Client: The target is peptidyl-prolyl cis-trans isomerase: MANRIAKIETNMGTIRFELLEEDAPKTTDNFIQLAGRGYYDGVIFHRVIDGFMIQGGDPTGTGRGGESAAGGRFADEINRGSELYRGAYTKGTVAMANAGPNTNGSQFFIMHADYALPPSYSKFGRVVEGQDIVDQIAKLKRDRNDRPLQDVRMEKVSIEPSNE

The starting minibinder is: DEEEKKMLGPNSMWPDIRPEEHKELLKEPYEFYKEKGIKKKKIVKVFKKYLKKLEKTVKKEGEEDEEIKENLEKVLEQFKEFYKSIQ

Predicted starting complex, target first:
Amino acid sequence: MANRIAKIETNMGTIRFELLEEDAPKTTDNFIQLAGRGYYDGVIFHRVIDGFMIQGGDPTGTGRGGESAAGGRFADEINRGSELYRGAYTKGTVAMANAGPNTNGSQFFIMHADYALPPSYSKFGRVVEGQDIVDQIAKLKRDRNDRPLQDVRMEKVSIEPSNE
Amino acid sequence: DEEEKKMLGPNSMWPDIRPEEHKELLKEPYEFYKEKGIKKKKIVKVFKKYLKKLEKTVKKEGEEDEEIKENLEKVLEQFKEFYKSIQ
């Protein structure tokens, strides 16, 4: 009934986001399984862009890695007719990064500001606490590949029980 | 250009991605930005930057693994074909 909450404890503060389990049941289950295995623990936000988003969830830290909980890639969960997809990717939206249709693995991004992306990224979460931490991370100085000059690390990623 | 980075989106450069997985990578973003009224010249410029980044990845990653190189070269050729089709 009530959506579970993902908690990301970073070296810059804690971010909590609601898992949109009805809108994206397979995608949220993937994140829950990976978090429960410690897959994201110690993983960085390897790409941050002021006015846009922060991206992480690749255990290699390169932007070229990460696998789904079942191994490999899985299908998009995008309902273009739903209210969730009627507008831009808004501040606080959590969605899967990809390399084209149906290439979801483990990488995800959190919107720092509204932007009208094509509806090609499965939305699976909404920040409920710590948007100020997301915004601070997005504004860090970065190199020419948009990697923060000093690592921002997800020290622990966990799932909080549903609140009744 | 910061806007150009946003148009590239939150992408992943999967070195083991097969050509079939990339077949339509640019078509939906191209049509989306075109429908939003972004000028073709700007969209093409953004995609050209993505293509150049892919070319560098093919060269760098292919030095150590011939199978990865062959897959990335096929992906690169699909992008070049799409890129030419929207000129």

Consultant: All the structures and binding effects I describe are computed predictions, not measurements.

Client: Would you expect K6Q with P15D to help this binder engage the target?

Consultant: No, it should greatly hinder engagement. Binder Lys6 hydrogen-bonds to the target's Gly51 backbone and lies against its Phe52 and Tyr115, while binder Pro15 touches target Arg64. The candidate cannot be placed reliably, and neither mutation can be blamed alone.

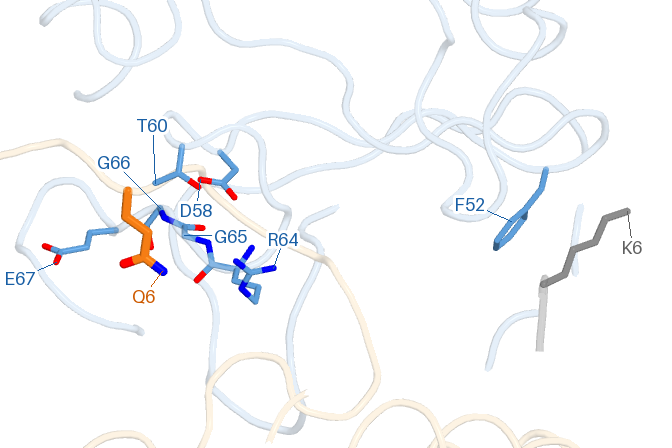
K6Q overlaid on the earlier pose, with the old side chain gray, the new orange, and target residues including Phe52 and Arg64 blue. Here and below, any dashes link polar atoms that lie close in one sampled model; the text counts only contacts that most of the models share.

Client: Would K5Y with G9Y loosen the binder's hold?

Consultant: Yes, the predicted hold loosens sharply. Binder Lys5 forms a salt bridge with target Asp146, and the Gly9 backbone bonds to target Arg47. With two tyrosines, no clear pose emerges, perhaps because the charge is gone or the loop is crowded.

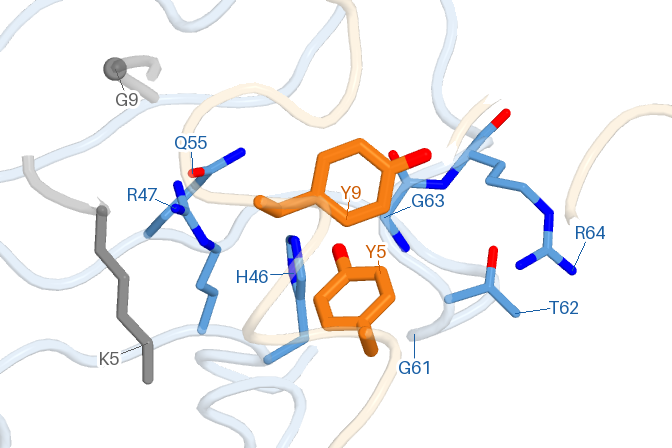
K5Y and G9Y overlaid on the earlier pose, with target Arg47 and Gln55.

Client: Does the E2A, N11D candidate bind less or more avidly than the running best?

Consultant: Less avidly, by prediction. Binder Glu2 pairs with target Arg142, and the Asn11 backbone bonds to target Gln55. Alanine cannot keep that salt bridge, but the new pose is too uncertain to show which mutation matters.

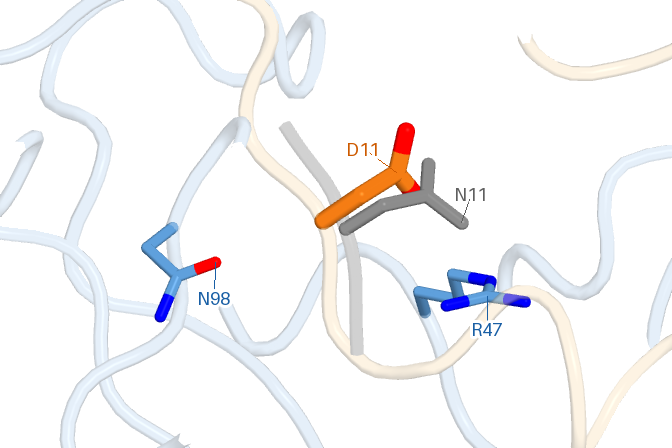
N11D with target Arg47 and Asn98.

Client: Should F32M help engagement?

Consultant: No, it should hinder it. Phe32, on the binder's second helix, covers target Ala116 through Pro119. Flexible methionine may suit that nonpolar loop less than a broad ring, though its placement is unresolved.

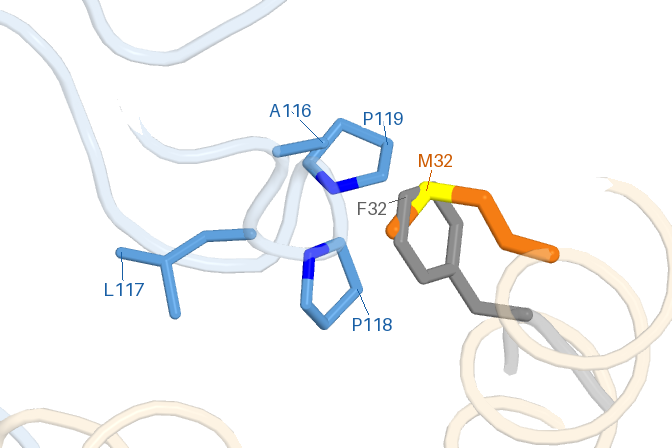
F32M with target Ala116 through Pro119.

Client: Would P29L with T57R loosen the hold?

Consultant: No, the modelled hold tightens greatly, making this the running best. Binder Pro29 only grazes target Pro118, whereas Leu29 rests against it, and removing proline may also steady the second helix. On the third, Thr57 has no lasting contact and Arg57 just brushes target Arg64. The contacts point toward leucine, but don't isolate it.

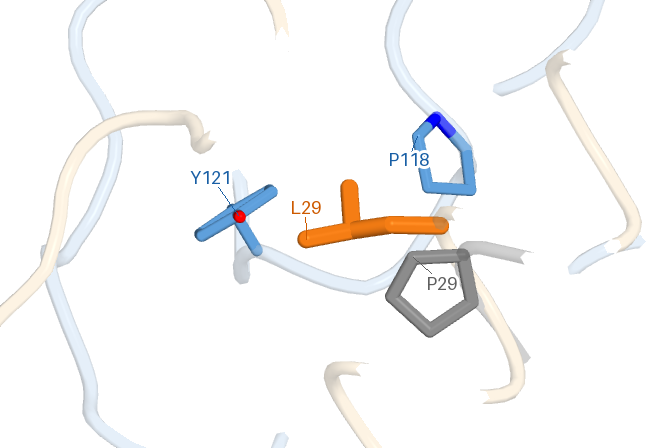
P29L with target Pro118 and Tyr121.

Client: Is binding less or more avid with P10A and Y33M?

Consultant: Far less avid, as computed. Binder Pro10 nestles among target Phe52, Phe109, Leu117 and Tyr121, while binder Tyr33 is peripheral. Alanine probably underfills that hydrophobic pocket, but there is no dependable pose to confirm it.

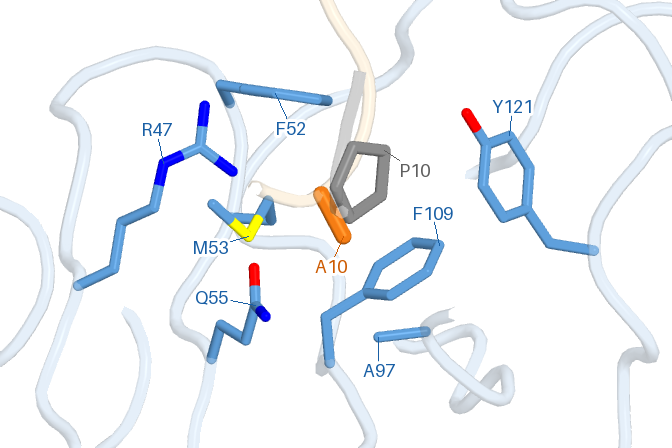
P10A with target Phe52, Phe109 and Tyr121.

Client: Would you expect E61V to help?

Consultant: No, it should hinder engagement severely. Glu61, on the binder's third helix, forms a salt bridge with target Arg64, whereas valine makes no stable contact. That charge pair appears important.

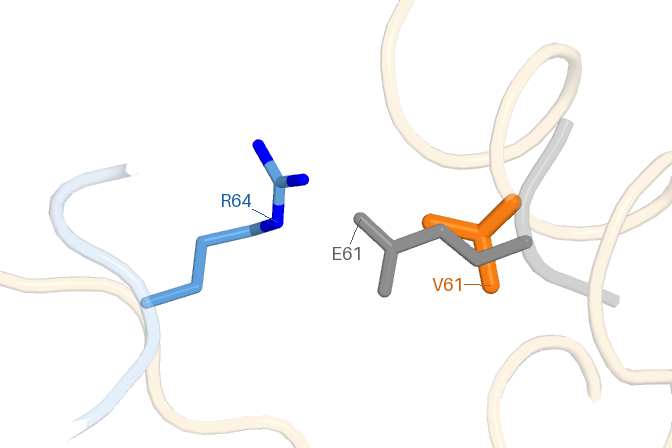
E61V with target Arg64.

Client: Does P10I loosen the hold?

Consultant: Yes, the predicted hold is much looser. Isoleucine still touches target Phe52 and Phe109, but packs against Met53, Gln55 and Ala97 instead of Leu117 and Tyr121. I infer that the pocket prefers proline's ring shape over hydrophobic bulk alone.

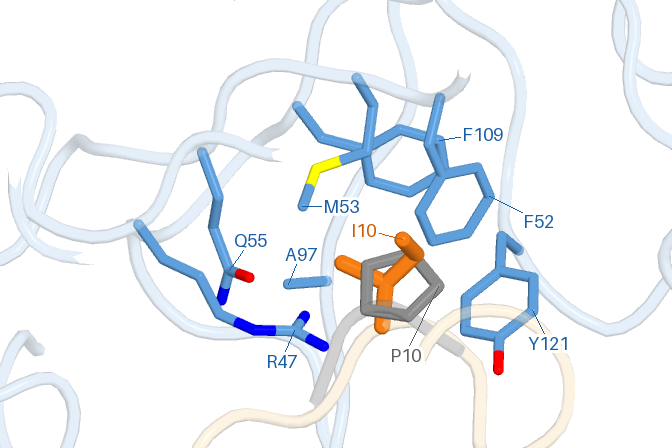
P10I with target Phe52, Met53 and Phe109.

Client: Does K6L with M13D bind less or more avidly?

Consultant: Less avidly, in the prediction. Binder Leu6 still meets target Phe52 and Tyr115 but lacks lysine's bond to Gly51, and binder Glu3 loses target Tyr115. Asp13 keeps methionine's backbone bond to target Gly63, so the cost may lie in the binder's first helix.

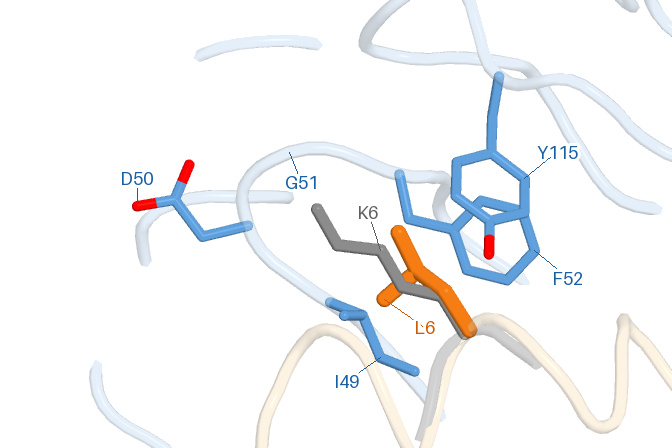
K6L with target Gly51, Phe52 and Tyr115.

Client: Should W14S with P15D help engagement?

Consultant: Yes, it should help, and both carry forward. Binder Ser14 gives up tryptophan's broad contacts, including target Gly65, Ala99 and Thr103. However, where Pro15 only skims target Arg64, Asp15 adds a salt bridge and a backbone hydrogen bond, which may outweigh that loss. This also casts suspicion on K6Q in the first candidate.

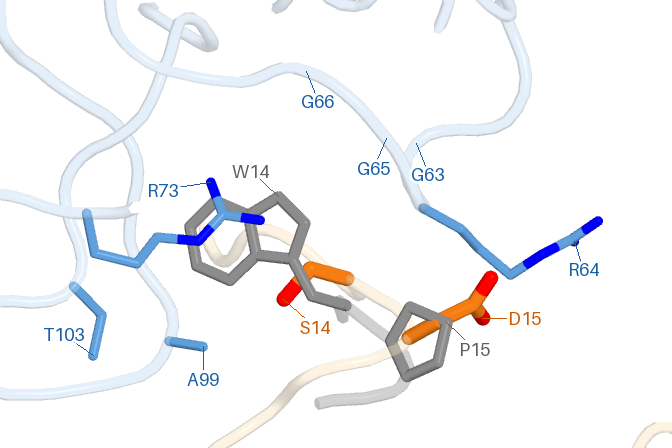
W14S and P15D with target Arg64, Gly65 and Arg73.

Client: Would E24H loosen the hold?

Consultant: No, the expected hold is about the same. Both side chains lean on target Pro101, a contact that apparently needs no negative charge. The running best keeps Glu24.

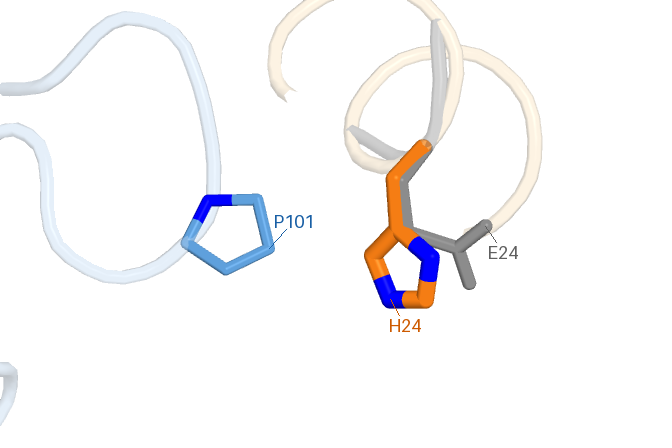
E24H with target Pro101.

Client: Is the S12D, Y33R candidate less or more avid?

Consultant: Far less, by prediction. Binder Ser12 lies against target Asn98, bonded backbone to backbone. The candidate sits differently, with Asp12 grazing target Tyr115 and Arg33 losing tyrosine's faint contacts. Serine's snug site may not tolerate a charge, though either mutation could be responsible.

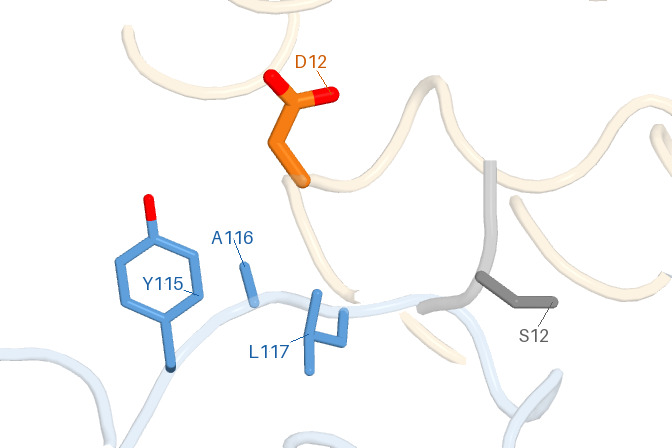
S12D with target Tyr115 through Leu117, the old binder overlaid on the new pose.

Client: Would E2D with K6F help the binder engage?

Consultant: No, it should hinder it greatly. Binder Asp2 retains the salt bridge to target Arg142. Phe6 touches target Phe52 and Tyr115 but, like leucine, cannot donate lysine's hydrogen bond to Gly51, again suggesting that packing is not enough.

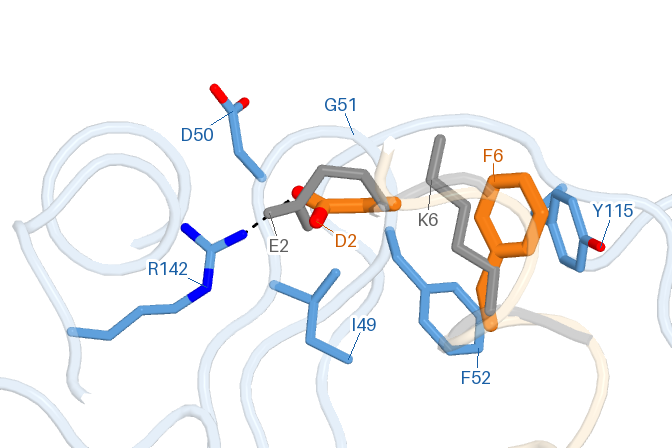
K6F and E2D with target Gly51, Phe52, Tyr115 and Arg142.

Client: Do K6V and D15E loosen the hold?

Consultant: Yes, the computed hold loosens drastically. Binder Val6 loses lysine's packing and its bond to target Gly51, while Glu15 loses aspartate's bonds to target Arg64 despite having the same charge. The pose shifts too, so the causes are entangled.

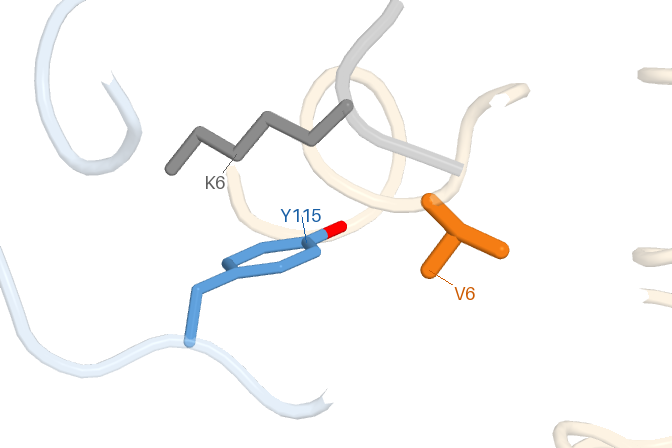
K6V with target Tyr115, the old binder overlaid on the new pose.

Client: Does S14D with E21W bind less or more avidly?

Consultant: Much less avidly, as modelled. Binder Asp14 turns a glancing contact with target Arg73 into a salt bridge. But Glu21 fits along target Gly100, Pro101 and Thr103, and Trp21 keeps only the last. Binder Arg18 and His22 also lose hydrogen bonds, so the bulky ring may disturb its neighbours.

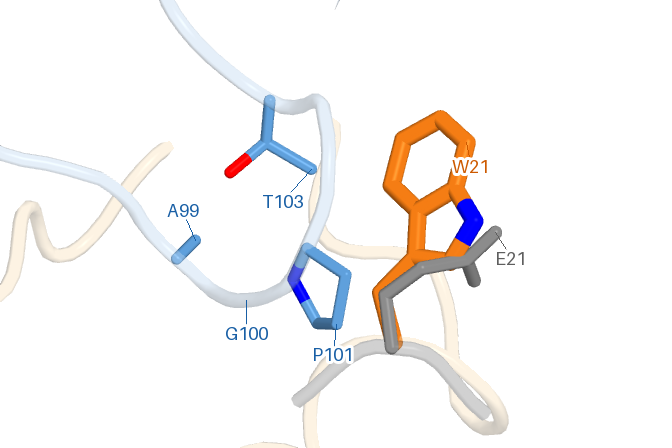
E21W with target Gly100, Pro101 and Thr103.

Client: Should S14A with D16V help?

Consultant: No, engagement should suffer badly. Binder Asp16 pairs with target Arg73, whereas Val16 finds no steady partner. The binder adopts another pose, bringing position 14 from the fringe onto target Pro118. The lost salt bridge is a plausible cause.

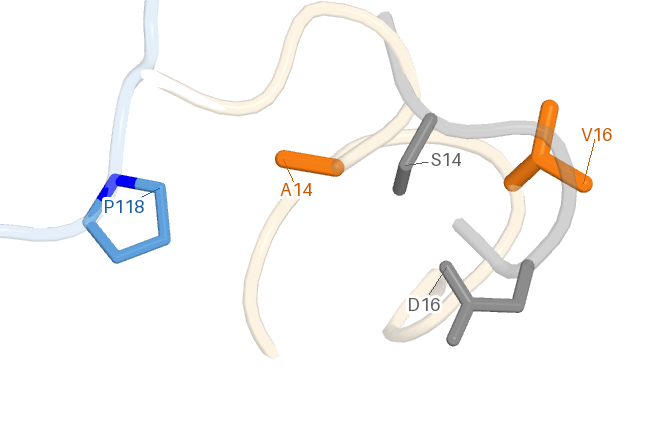
S14A and D16V with target Pro118, the old binder overlaid on the new pose.

Client: Would P10R with S14W loosen the hold?

Consultant: Yes, a large loosening is predicted. Binder Pro10 sits against target Phe109, Leu117 and Tyr121, while binder Ser14 contributes little contact. No trustworthy pose results. Since earlier designs accommodate Trp14, I suspect the long, charged arginine in a nonpolar pocket.

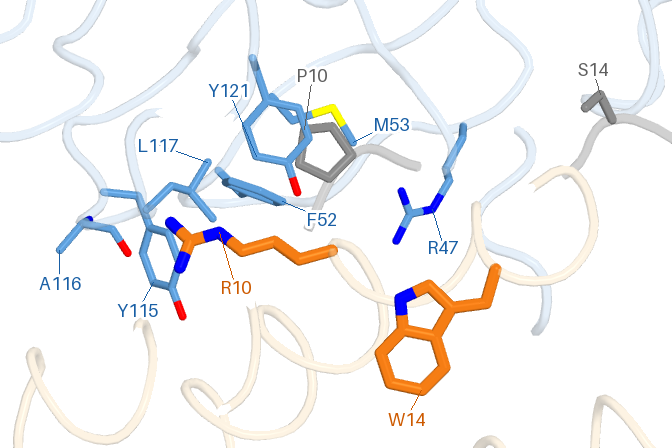
P10R and S14W overlaid on the earlier pose, with target Phe52, Leu117 and Tyr121.

Client: Does N11I bind less or more avidly than the running best?

Consultant: More avidly, by prediction, so it is kept. Binder Ile11 preserves asparagine's backbone bond to target Gln55, and neighbouring Ser12 gains contact with target Ala97 and a hydrogen bond to target Gln107. Isoleucine adds no contact itself, so it may act by shaping the loop.

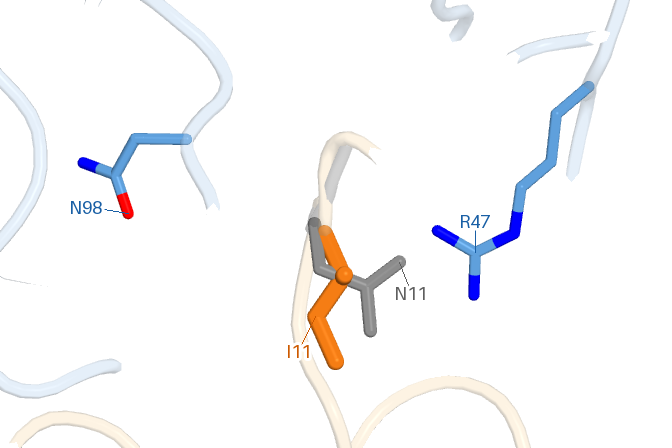
N11I with target Arg47 and Asn98.

Client: Which design is best overall?

Consultant: That candidate, carrying N11I, W14S, P15D, P29L and T57R. Its interface is confidently modelled, and it is predicted to bind far better than the start.

Its sequence is: DEEEKKMLGPISMSDDIRPEEHKELLKELYEFYKEKGIKKKKIVKVFKKYLKKLEKRVKKEGEEDEEIKENLEKVLEQFKEFYKSIQ

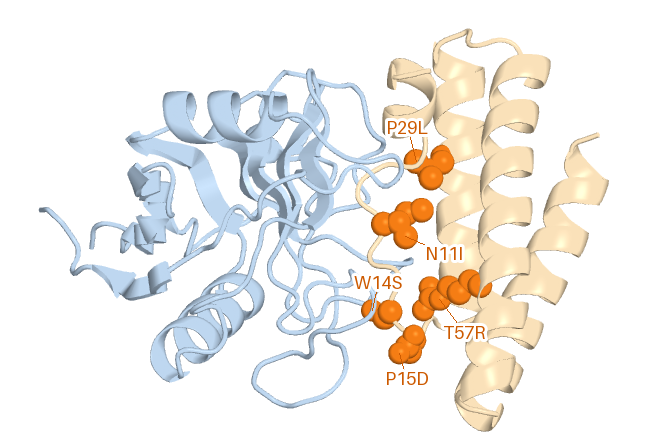
The final complex, with the target pale blue, the binder pale orange and side chains that differ from the start as orange spheres.

Client: What does this target want from a binder?

Consultant: The predictions favor a binder loop that sets Pro10 against target Phe109 and Tyr121, followed by Ile11 and a small Ser12 bonding through their backbones. They favor acids facing the target's arginines: Glu61 most clearly, and probably Asp15, at target Arg64, and Asp16 at target Arg73.

On the helices, they favor Phe32 and probably Leu29 as nonpolar cover for target Pro118, and Lys6, which combines packing with a hydrogen bond to target Gly51, although it is never mutated alone. Binder position 24 accepts glutamate or histidine.

They argue against replacing Pro10, removing those acids or trading away the Phe32 ring. More tentatively, since the evidence comes from paired mutations, they discourage bulk at binder positions 9 and 21 and a negative charge at 12.